The starting design is a nanobody directed at a TfoX/Sxy family protein from a Deltaproteobacteria bacterium.

Target: MEKPTEAIVRLFHSLIPGDPAVERRSMFGMPCAFVNGQMFLGTFEDSLVLRVGPTRAAALHGEAGLAVFSPPRGGAWKEYLQVSPTLLGDNSRLPGLVDEALTFTAAAPPKKKAAPRRAPKQAPKT

Starting nanobody: QVQLVESGGGLVQTGDSLRLSCAASGRTDSLDVIGWFRQAPGKERELVAAIFIALGATYYADFAKGRFTISRDNAKNMLYLRMSSLKPEDTAVYYCAADSEDSYYSDDDDPAYWGQGTQVTVSS

Folding the sequences together gives this model.
Amino acid sequence: MEKPTEAIVRLFHSLIPGDPAVERRSMFGMPCAFVNGQMFLGTFEDSLVLRVGPTRAAALHGEAGLAVFSPPRGGAWKEYLQVSPTLLGDNSRLPGLVDEALTFTAAAPPKKKAAPRRAPKQAPKT
Amino acid sequence: QVQLVESGGGLVQTGDSLRLSCAASGRTDSLDVIGWFRQAPGKERELVAAIFIALGATYYADFAKGRFTISRDNAKNMLYLRMSSLKPEDTAVYYCAADSEDSYYSDDDDPAYWGQGTQVTVSS
Repeated sequence: MEKPTEAIVRLFHSLIPGDPAVERRSMFGMPCAFVNGQMFLGTFEDSLVLRVGPTRAAALHGEAGLAVFSPPRGGAWKEYLQVSPTLLGDNSRLPGLVDEALTFTAAAPPKKKAAPRRAPKQAPKT
Repeated sequence: QVQLVESGGGLVQTGDSLRLSCAASGRTDSLDVIGWFRQAPGKERELVAAIFIALGATYYADFAKGRFTISRDNAKNMLYLRMSSLKPEDTAVYYCAADSEDSYYSDDDDPAYWGQGTQVTVSS
């Protein structure tokens, strides 16, 4: 897995809604955003990943820079839209897609909230 | 809190297969991602393979594709790495690692939870 580029990371952070219910998390160094304990916006290599629901992801599949998320060696995740910014050509659509993903994910049944205790990130001695 | 314990490392020869195991305990029902890293002497730690549970994705580094298989047994809280066609370049300490929902974003890119590591040595 390639680390996300600085460009994708900057784009991700620029797209985070100001809603105080949004929580930023990291999955092995890939920034992600959650609402109600569920991811609605993430990064995967050089792409953004948005949880817009299966109807909307299917409807957008095949537009330039947009596809149903189909990770290598995994099955298609039908609720998730993969956005390739280099193929999209114009980032003006992204805030609207992110708002849609936030709305969809916030309406899903919430996960039980984990206690807000943070474990320090520690790597074994190199 | 999640605890991770690796096992299954050892000394093998070029071309051999080896299966690493990682026993997960604690709050394993809230994992976002779990996977394997490795670090060879004098080199940076690198991701080998991962199951991105929150995304439903499985990832392999280029050096692992076609040779390594990651799998998870949720009932036993076990993560496995089956390594085949091992090469001397695969010699490293292998670590199980995870992030969970009780870990939140920070500027540090490292996983929140780590095992102690298990040594794999591949002789020519």

All structures and binding effects here come from model predictions, and experiments might show something different. Numbering is sequential along each chain, and residues belong to the nanobody unless marked as the target's.

The nanobody surrounds target F28, a loop residue, with V33, F37, L47, A50, A97 and P111, while D99 hydrogen-bonds to its backbone. CDR2 lies against target M27, M30, F34 and M39, and D32 in CDR1 forms a salt bridge with target R25. Each variant is made from the best design so far, called the parent.

The first variant combines A54I, A97L and S103R. A54 contacts target F34, A97 meets target F28, and S103 grazes target R25. Predicted affinity is about unchanged, so the parent stays. I54 additionally reaches target M27 and K112, but the pose shifts and contacts lost elsewhere may cancel the gain.

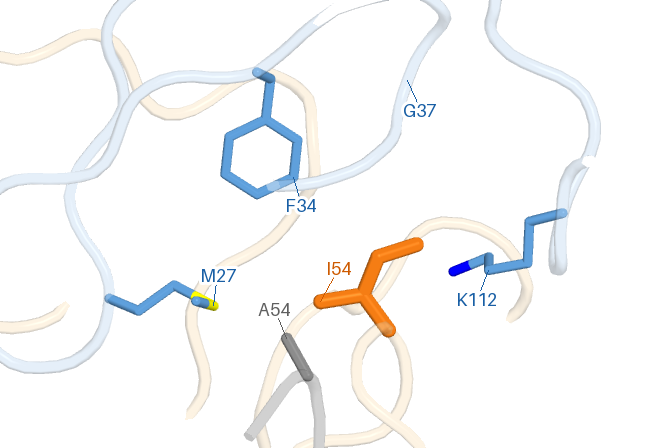
A54I near target M27, F34 and K112, with the old side chain gray, the new one orange and target residues blue. Here and below, any dashes link polar atoms that lie close in one sampled model; some don't hold up in repeat predictions, and the text doesn't count them.

V33A shortens a CDR1 side chain touching target M27 and F28, while L55D replaces a CDR2 leucine against target M27 and M39. The result is a far poorer predicted binder, which cannot be placed reliably. A likely cause is the cost of stripping water from a carboxylate beside two methionines.

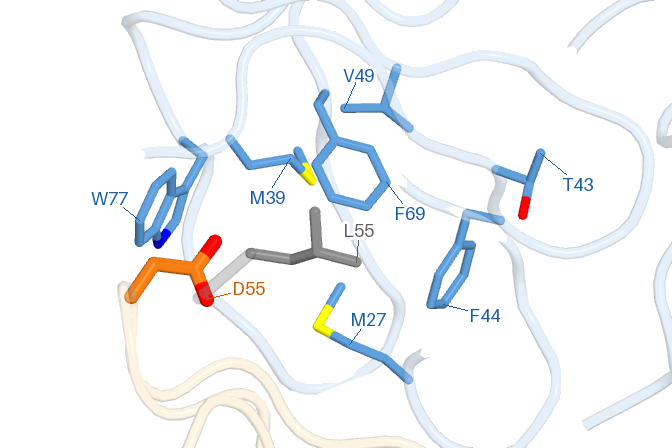
L55D laid onto the parent's pose, near target M27, M39 and W77.

D32Y and F52Y put tyrosine in place of the partner of target R25 and of a ring contacting target M1, M27 and M30. This pair underperforms in silico. Y32 hydrogen-bonds to target R25 and Y52 to the backbone of target F28, but these bonds may not repay the loss of the salt bridge and of Y59's bond to target M1.

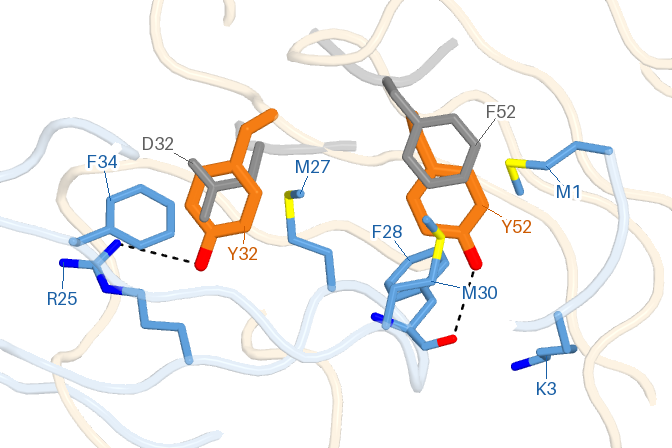
F52Y and D32Y with target M1, R25, M27, F28 and M30.

Next come T58I, at a CDR2 residue that brushes target R73, and D108G, at a CDR3 residue whose backbone bonds to target K121. Predicted affinity rises, and this variant becomes the parent. The contacts do not explain why: I58 still only brushes target R73, and G108 hardly reaches target G29. Glycine may let CDR3 relax, but neither swap can be credited alone.

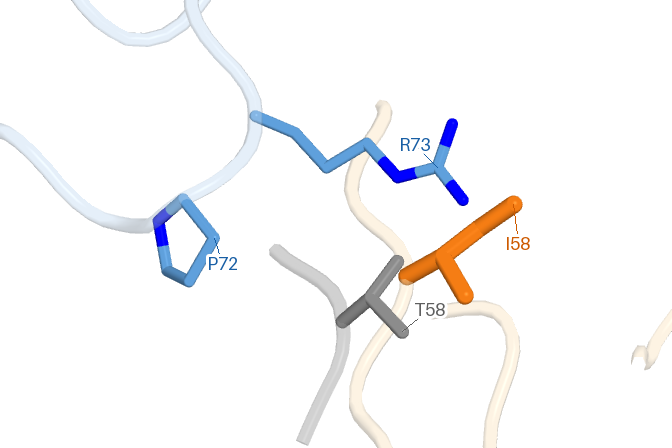
T58I beside target P72 and R73.

L55I, D107P and D109G follow. In this parent L55 rests against target M27, M39, W77 and Y80, D109 meets target K121, and D107 has no lasting partner. The set is computed to be favorable and is carried forward. In a shifted pose, I55 leaves target M27, keeps its other partners and bonds through its backbone to target K111, while Y104 reaches target R24. P107 and G109 make little or no contact, so any contribution from them probably comes through loop shape or reduced charge.

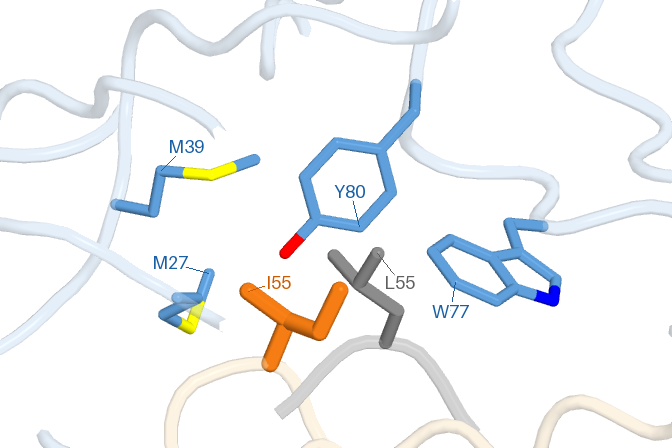
L55I with target M27, M39, W77 and Y80.

G35L and A50L enlarge two residues beside target F28, which G35 grazes and A50 contacts, while D102N lies off the interface. Predicted affinity falls sharply, and no dependable pose emerges. The leucines probably crowd the space that the target's ring needs.

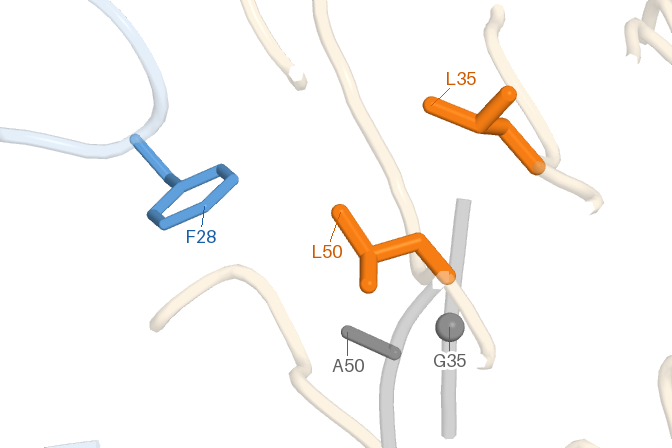
A50L and G35L around target F28.

Another variant carries R27E, I34R and D99Y. R27 has no stable contact, I34 skims target F28, and D99 touches target S26 and M27 while bonding to the backbone of target F28. It underperforms badly in silico, leaving the binding mode uncertain. Replacing a compact hydrogen-bond acceptor with a bulky ring is one plausible cause, though the other swaps may also matter.

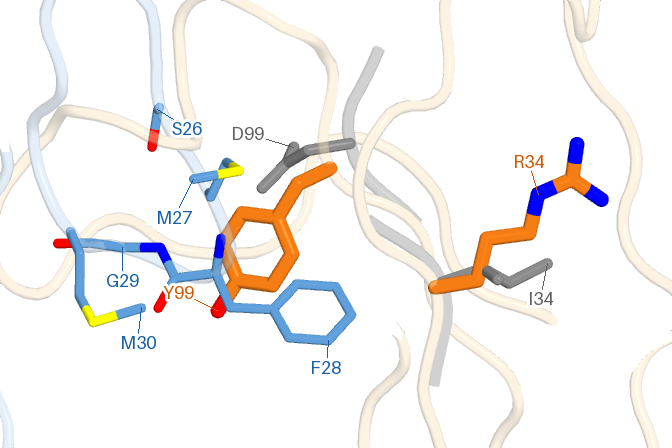
D99Y and I34R laid onto the parent's pose, beside target S26 through M30.

S30G, D32L and A98G alter, respectively, a residue off the interface, the salt bridge to target R25 and a marginal neighbor of target F28. Together they are computed to be strongly unfavorable. L32 still touches target R25, M27 and F34, but the pose moves and A54 loses target F34. As with tyrosine, the missing charge at position 32 is a suspect, and the glycines may also loosen the loops.

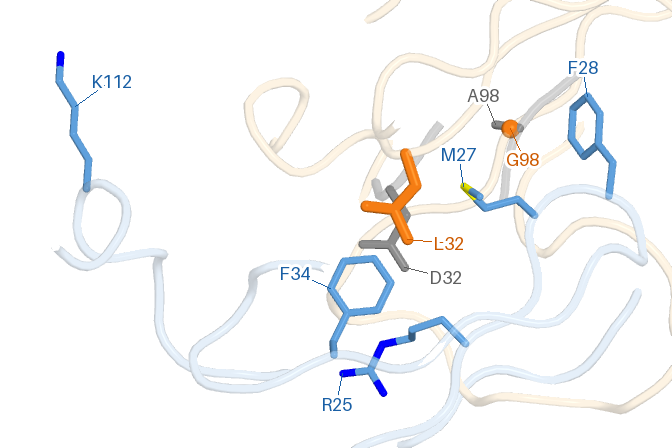
D32L and A98G near target R25, M27, F28 and F34.

L31Q changes a CDR1 residue with no regular partner, and P111L changes a CDR3 proline lying against target F28. This variant is a poorer predicted binder. In its altered pose, Q31 skims target K112, and L111 leaves target F28 for faint contact with target Q122 and P124. Proline probably helps enclose the target's ring.

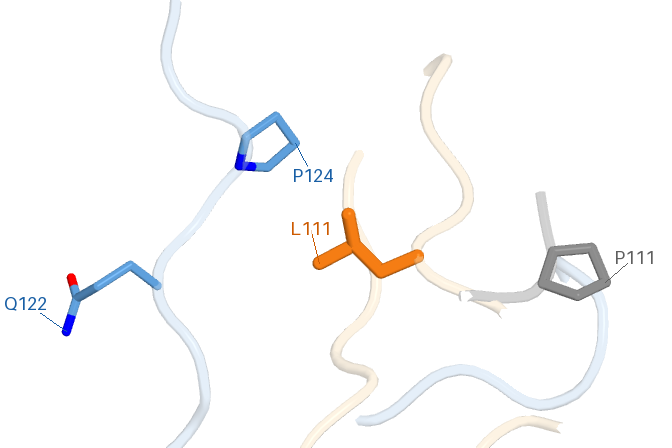
P111L near target Q122 and P124, with the parent laid onto the new pose.

G35S adds a small side chain near target F28, and Y59L replaces a CDR2 tyrosine that contacts target M1 and F44 and bonds to the former's backbone. Predicted affinity falls steeply. Without a trustworthy pose, crowding at position 35 and loss of the tyrosine's interactions are both plausible explanations.

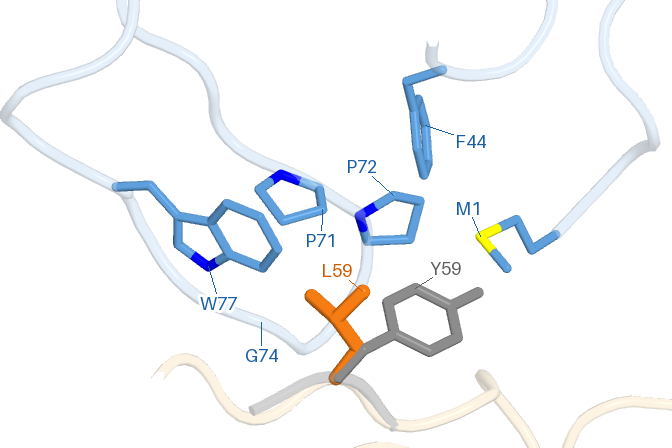
Y59L laid onto the parent's pose, near target M1, F44 and W77.

S30R, A50L and G109T are then combined. S30 lies off the interface, A50 contacts target F28, and G109 brushes target G29. The combination is computed to be highly unfavorable and has no well-defined placement. Both variants containing A50L fare alike, which suggests limited room there, although neither isolates the swap.

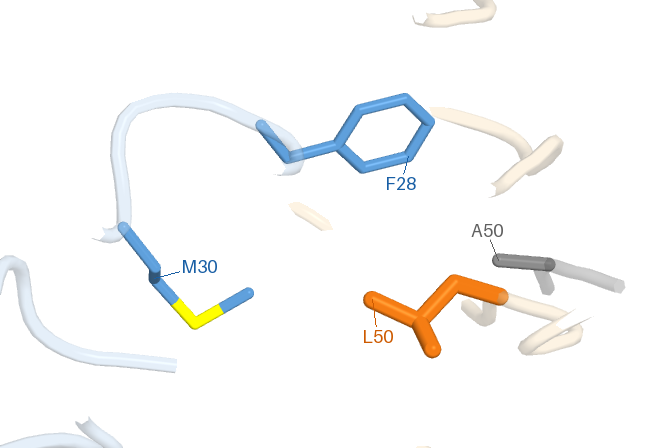
A50L beside target F28 and M30.

I53E puts a charge at a CDR2 position without lasting contacts, while D99V replaces the aspartate bonded to target F28. The variant is a much poorer predicted binder, with an unresolved pose. Valine is compact but its side chain cannot accept a hydrogen bond, so position 99 may need polarity as well as modest size.

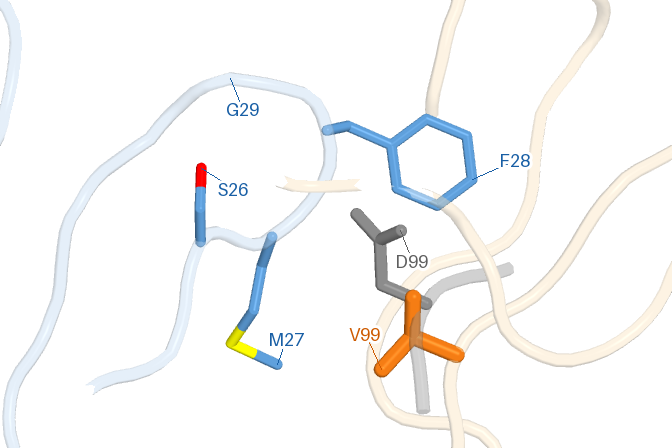
D99V with target S26, M27, F28 and G29.

R27E and D99Y return without I34R, again changing a residue off the interface and the aspartate beside target S26, M27 and F28. Predicted affinity falls far below the parent's, and no convincing complex forms. I34R is therefore not needed for a large loss, and D99Y is the likelier cause.

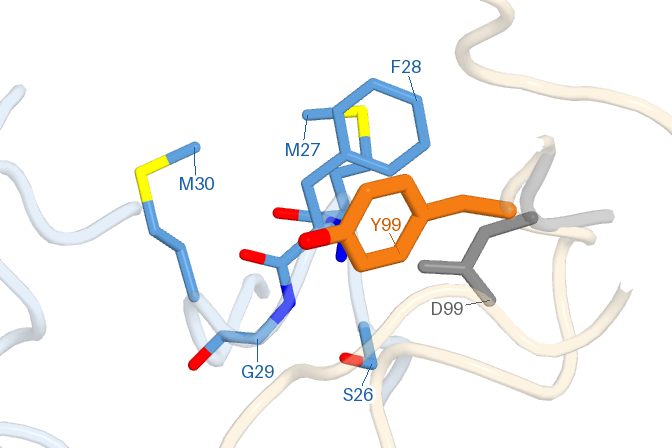
D99Y laid onto the parent's pose, along target S26 through M30.

D32W, G35V and A97Y add bulk at the salt bridge to target R25 and at two small residues bordering target F28. This variant underperforms severely in silico and cannot be positioned with confidence. It probably both removes a useful charge and obstructs the ring's pocket.

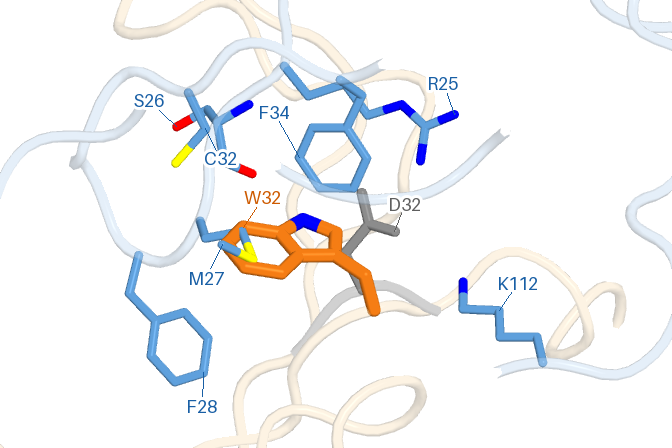
D32W laid onto the parent's pose, near target R25, M27 and F34.

V33A, at the contact with target M27 and F28, is now paired with Y104P, which replaces a tyrosine against target R24. The pair is computed to be roughly neutral and is not kept. A33 retains both partners, and P104 grazes target S26. As the pose shifts, Y105 gains a hydrogen bond to target H13, perhaps offsetting losses elsewhere. This tolerance points to L55D as the main liability in the earlier V33A variant.

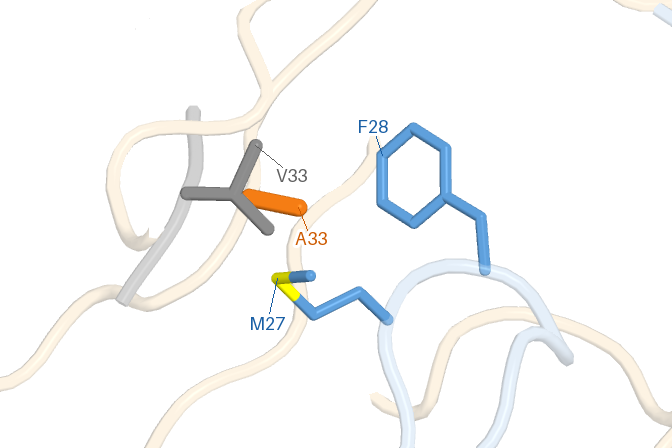
V33A beside target M27 and F28.

I58V, Y104R and Y105F come next. I58 lightly touches target G74 and W77, Y104 meets target R24, and Y105 lies against target V9, G29 and P31. A far poorer predicted binder results, with no reliable pose. R104 may be repelled by target R24, and the hydroxyl of Y105 may also matter.

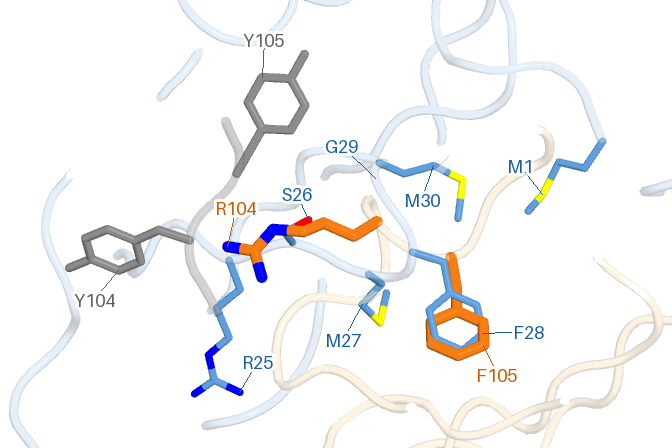
Y105F and Y104R laid onto the parent's pose, near target R25 through M30.

I55K places lysine where isoleucine meets target M39, W77 and Y80, and Y104V removes the ring beside target R24. Predicted affinity falls greatly, and the geometry is uncertain. Since losing Y104 is tolerated in the proline variant, the likelier problem is a charge in the hydrophobic patch, as with L55D.

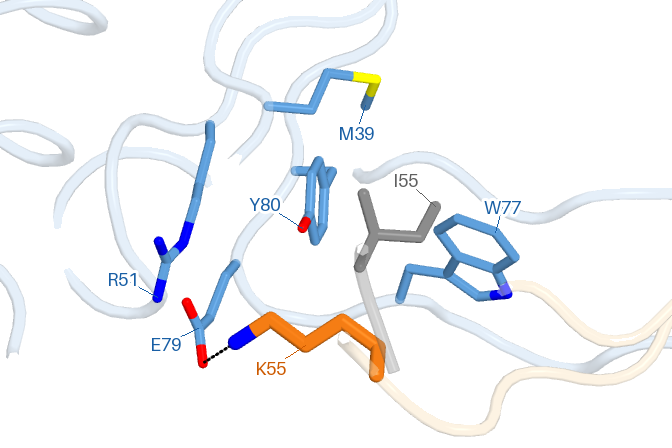
I55K with target M39, R51, W77 and Y80.

D29M and I53D change residues without stable contacts, while Y105L replaces the ring against target V9, G29 and P31. The variant underperforms in silico. In a shifted pose, M29 reaches target A114 and D53 skims target K113, but L105 finds no lasting partner, and D99 and S103 lose their hold on target S26. The tyrosine may help seat CDR3.

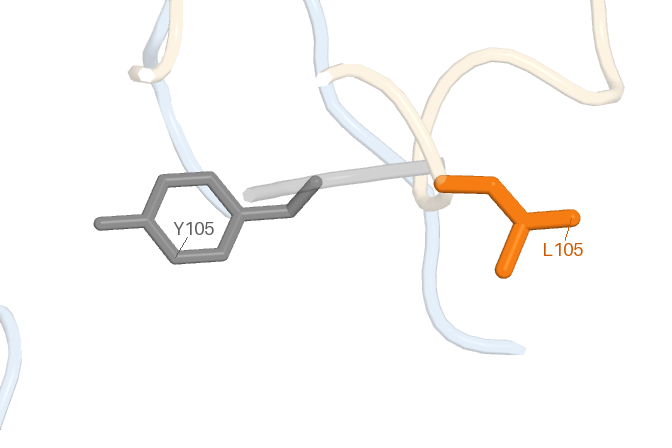
Y105L with the parent laid onto the new pose and no target residue close enough to be drawn.

The best design overall carries L55I, T58I, D107P, D108G and D109G. It is a far better predicted binder than the starting nanobody, although confidence in its modelled interface is only moderate.

Final nanobody: QVQLVESGGGLVQTGDSLRLSCAASGRTDSLDVIGWFRQAPGKERELVAAIFIAIGAIYYADFAKGRFTISRDNAKNMLYLRMSSLKPEDTAVYYCAADSEDSYYSPGGDPAYWGQGTQVTVSS

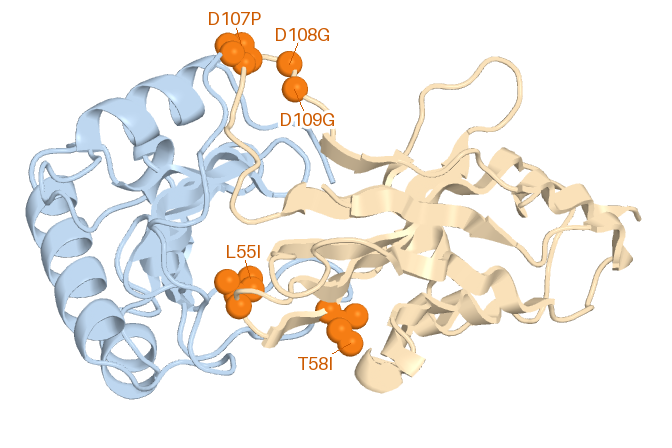
The final complex, with the target pale blue, the nanobody pale orange and side chains that differ from the start as orange spheres.

The predictions favor a binder that encloses target F28 with nonpolar residues at positions 33, 37, 47, 50, 97 and 111, while leaving it room with small residues at 35 and 50. Around that pocket they favor aspartate at 99 for the target's backbone, aspartate at 32 for target R25, phenylalanine at 52 and tyrosines at 59 and 105. Position 55 suits a branched hydrophobic side chain facing target M39, W77 and Y80. Isoleucine at 58, and proline and glycines in place of the aspartates at 107 to 109, accompany the predicted gains. Because the swaps come in groups, each preference is an inference, but the predictions argue against filling the pocket, placing either charge at 55, or trading the aspartates at 32 and 99 for hydrophobic bulk.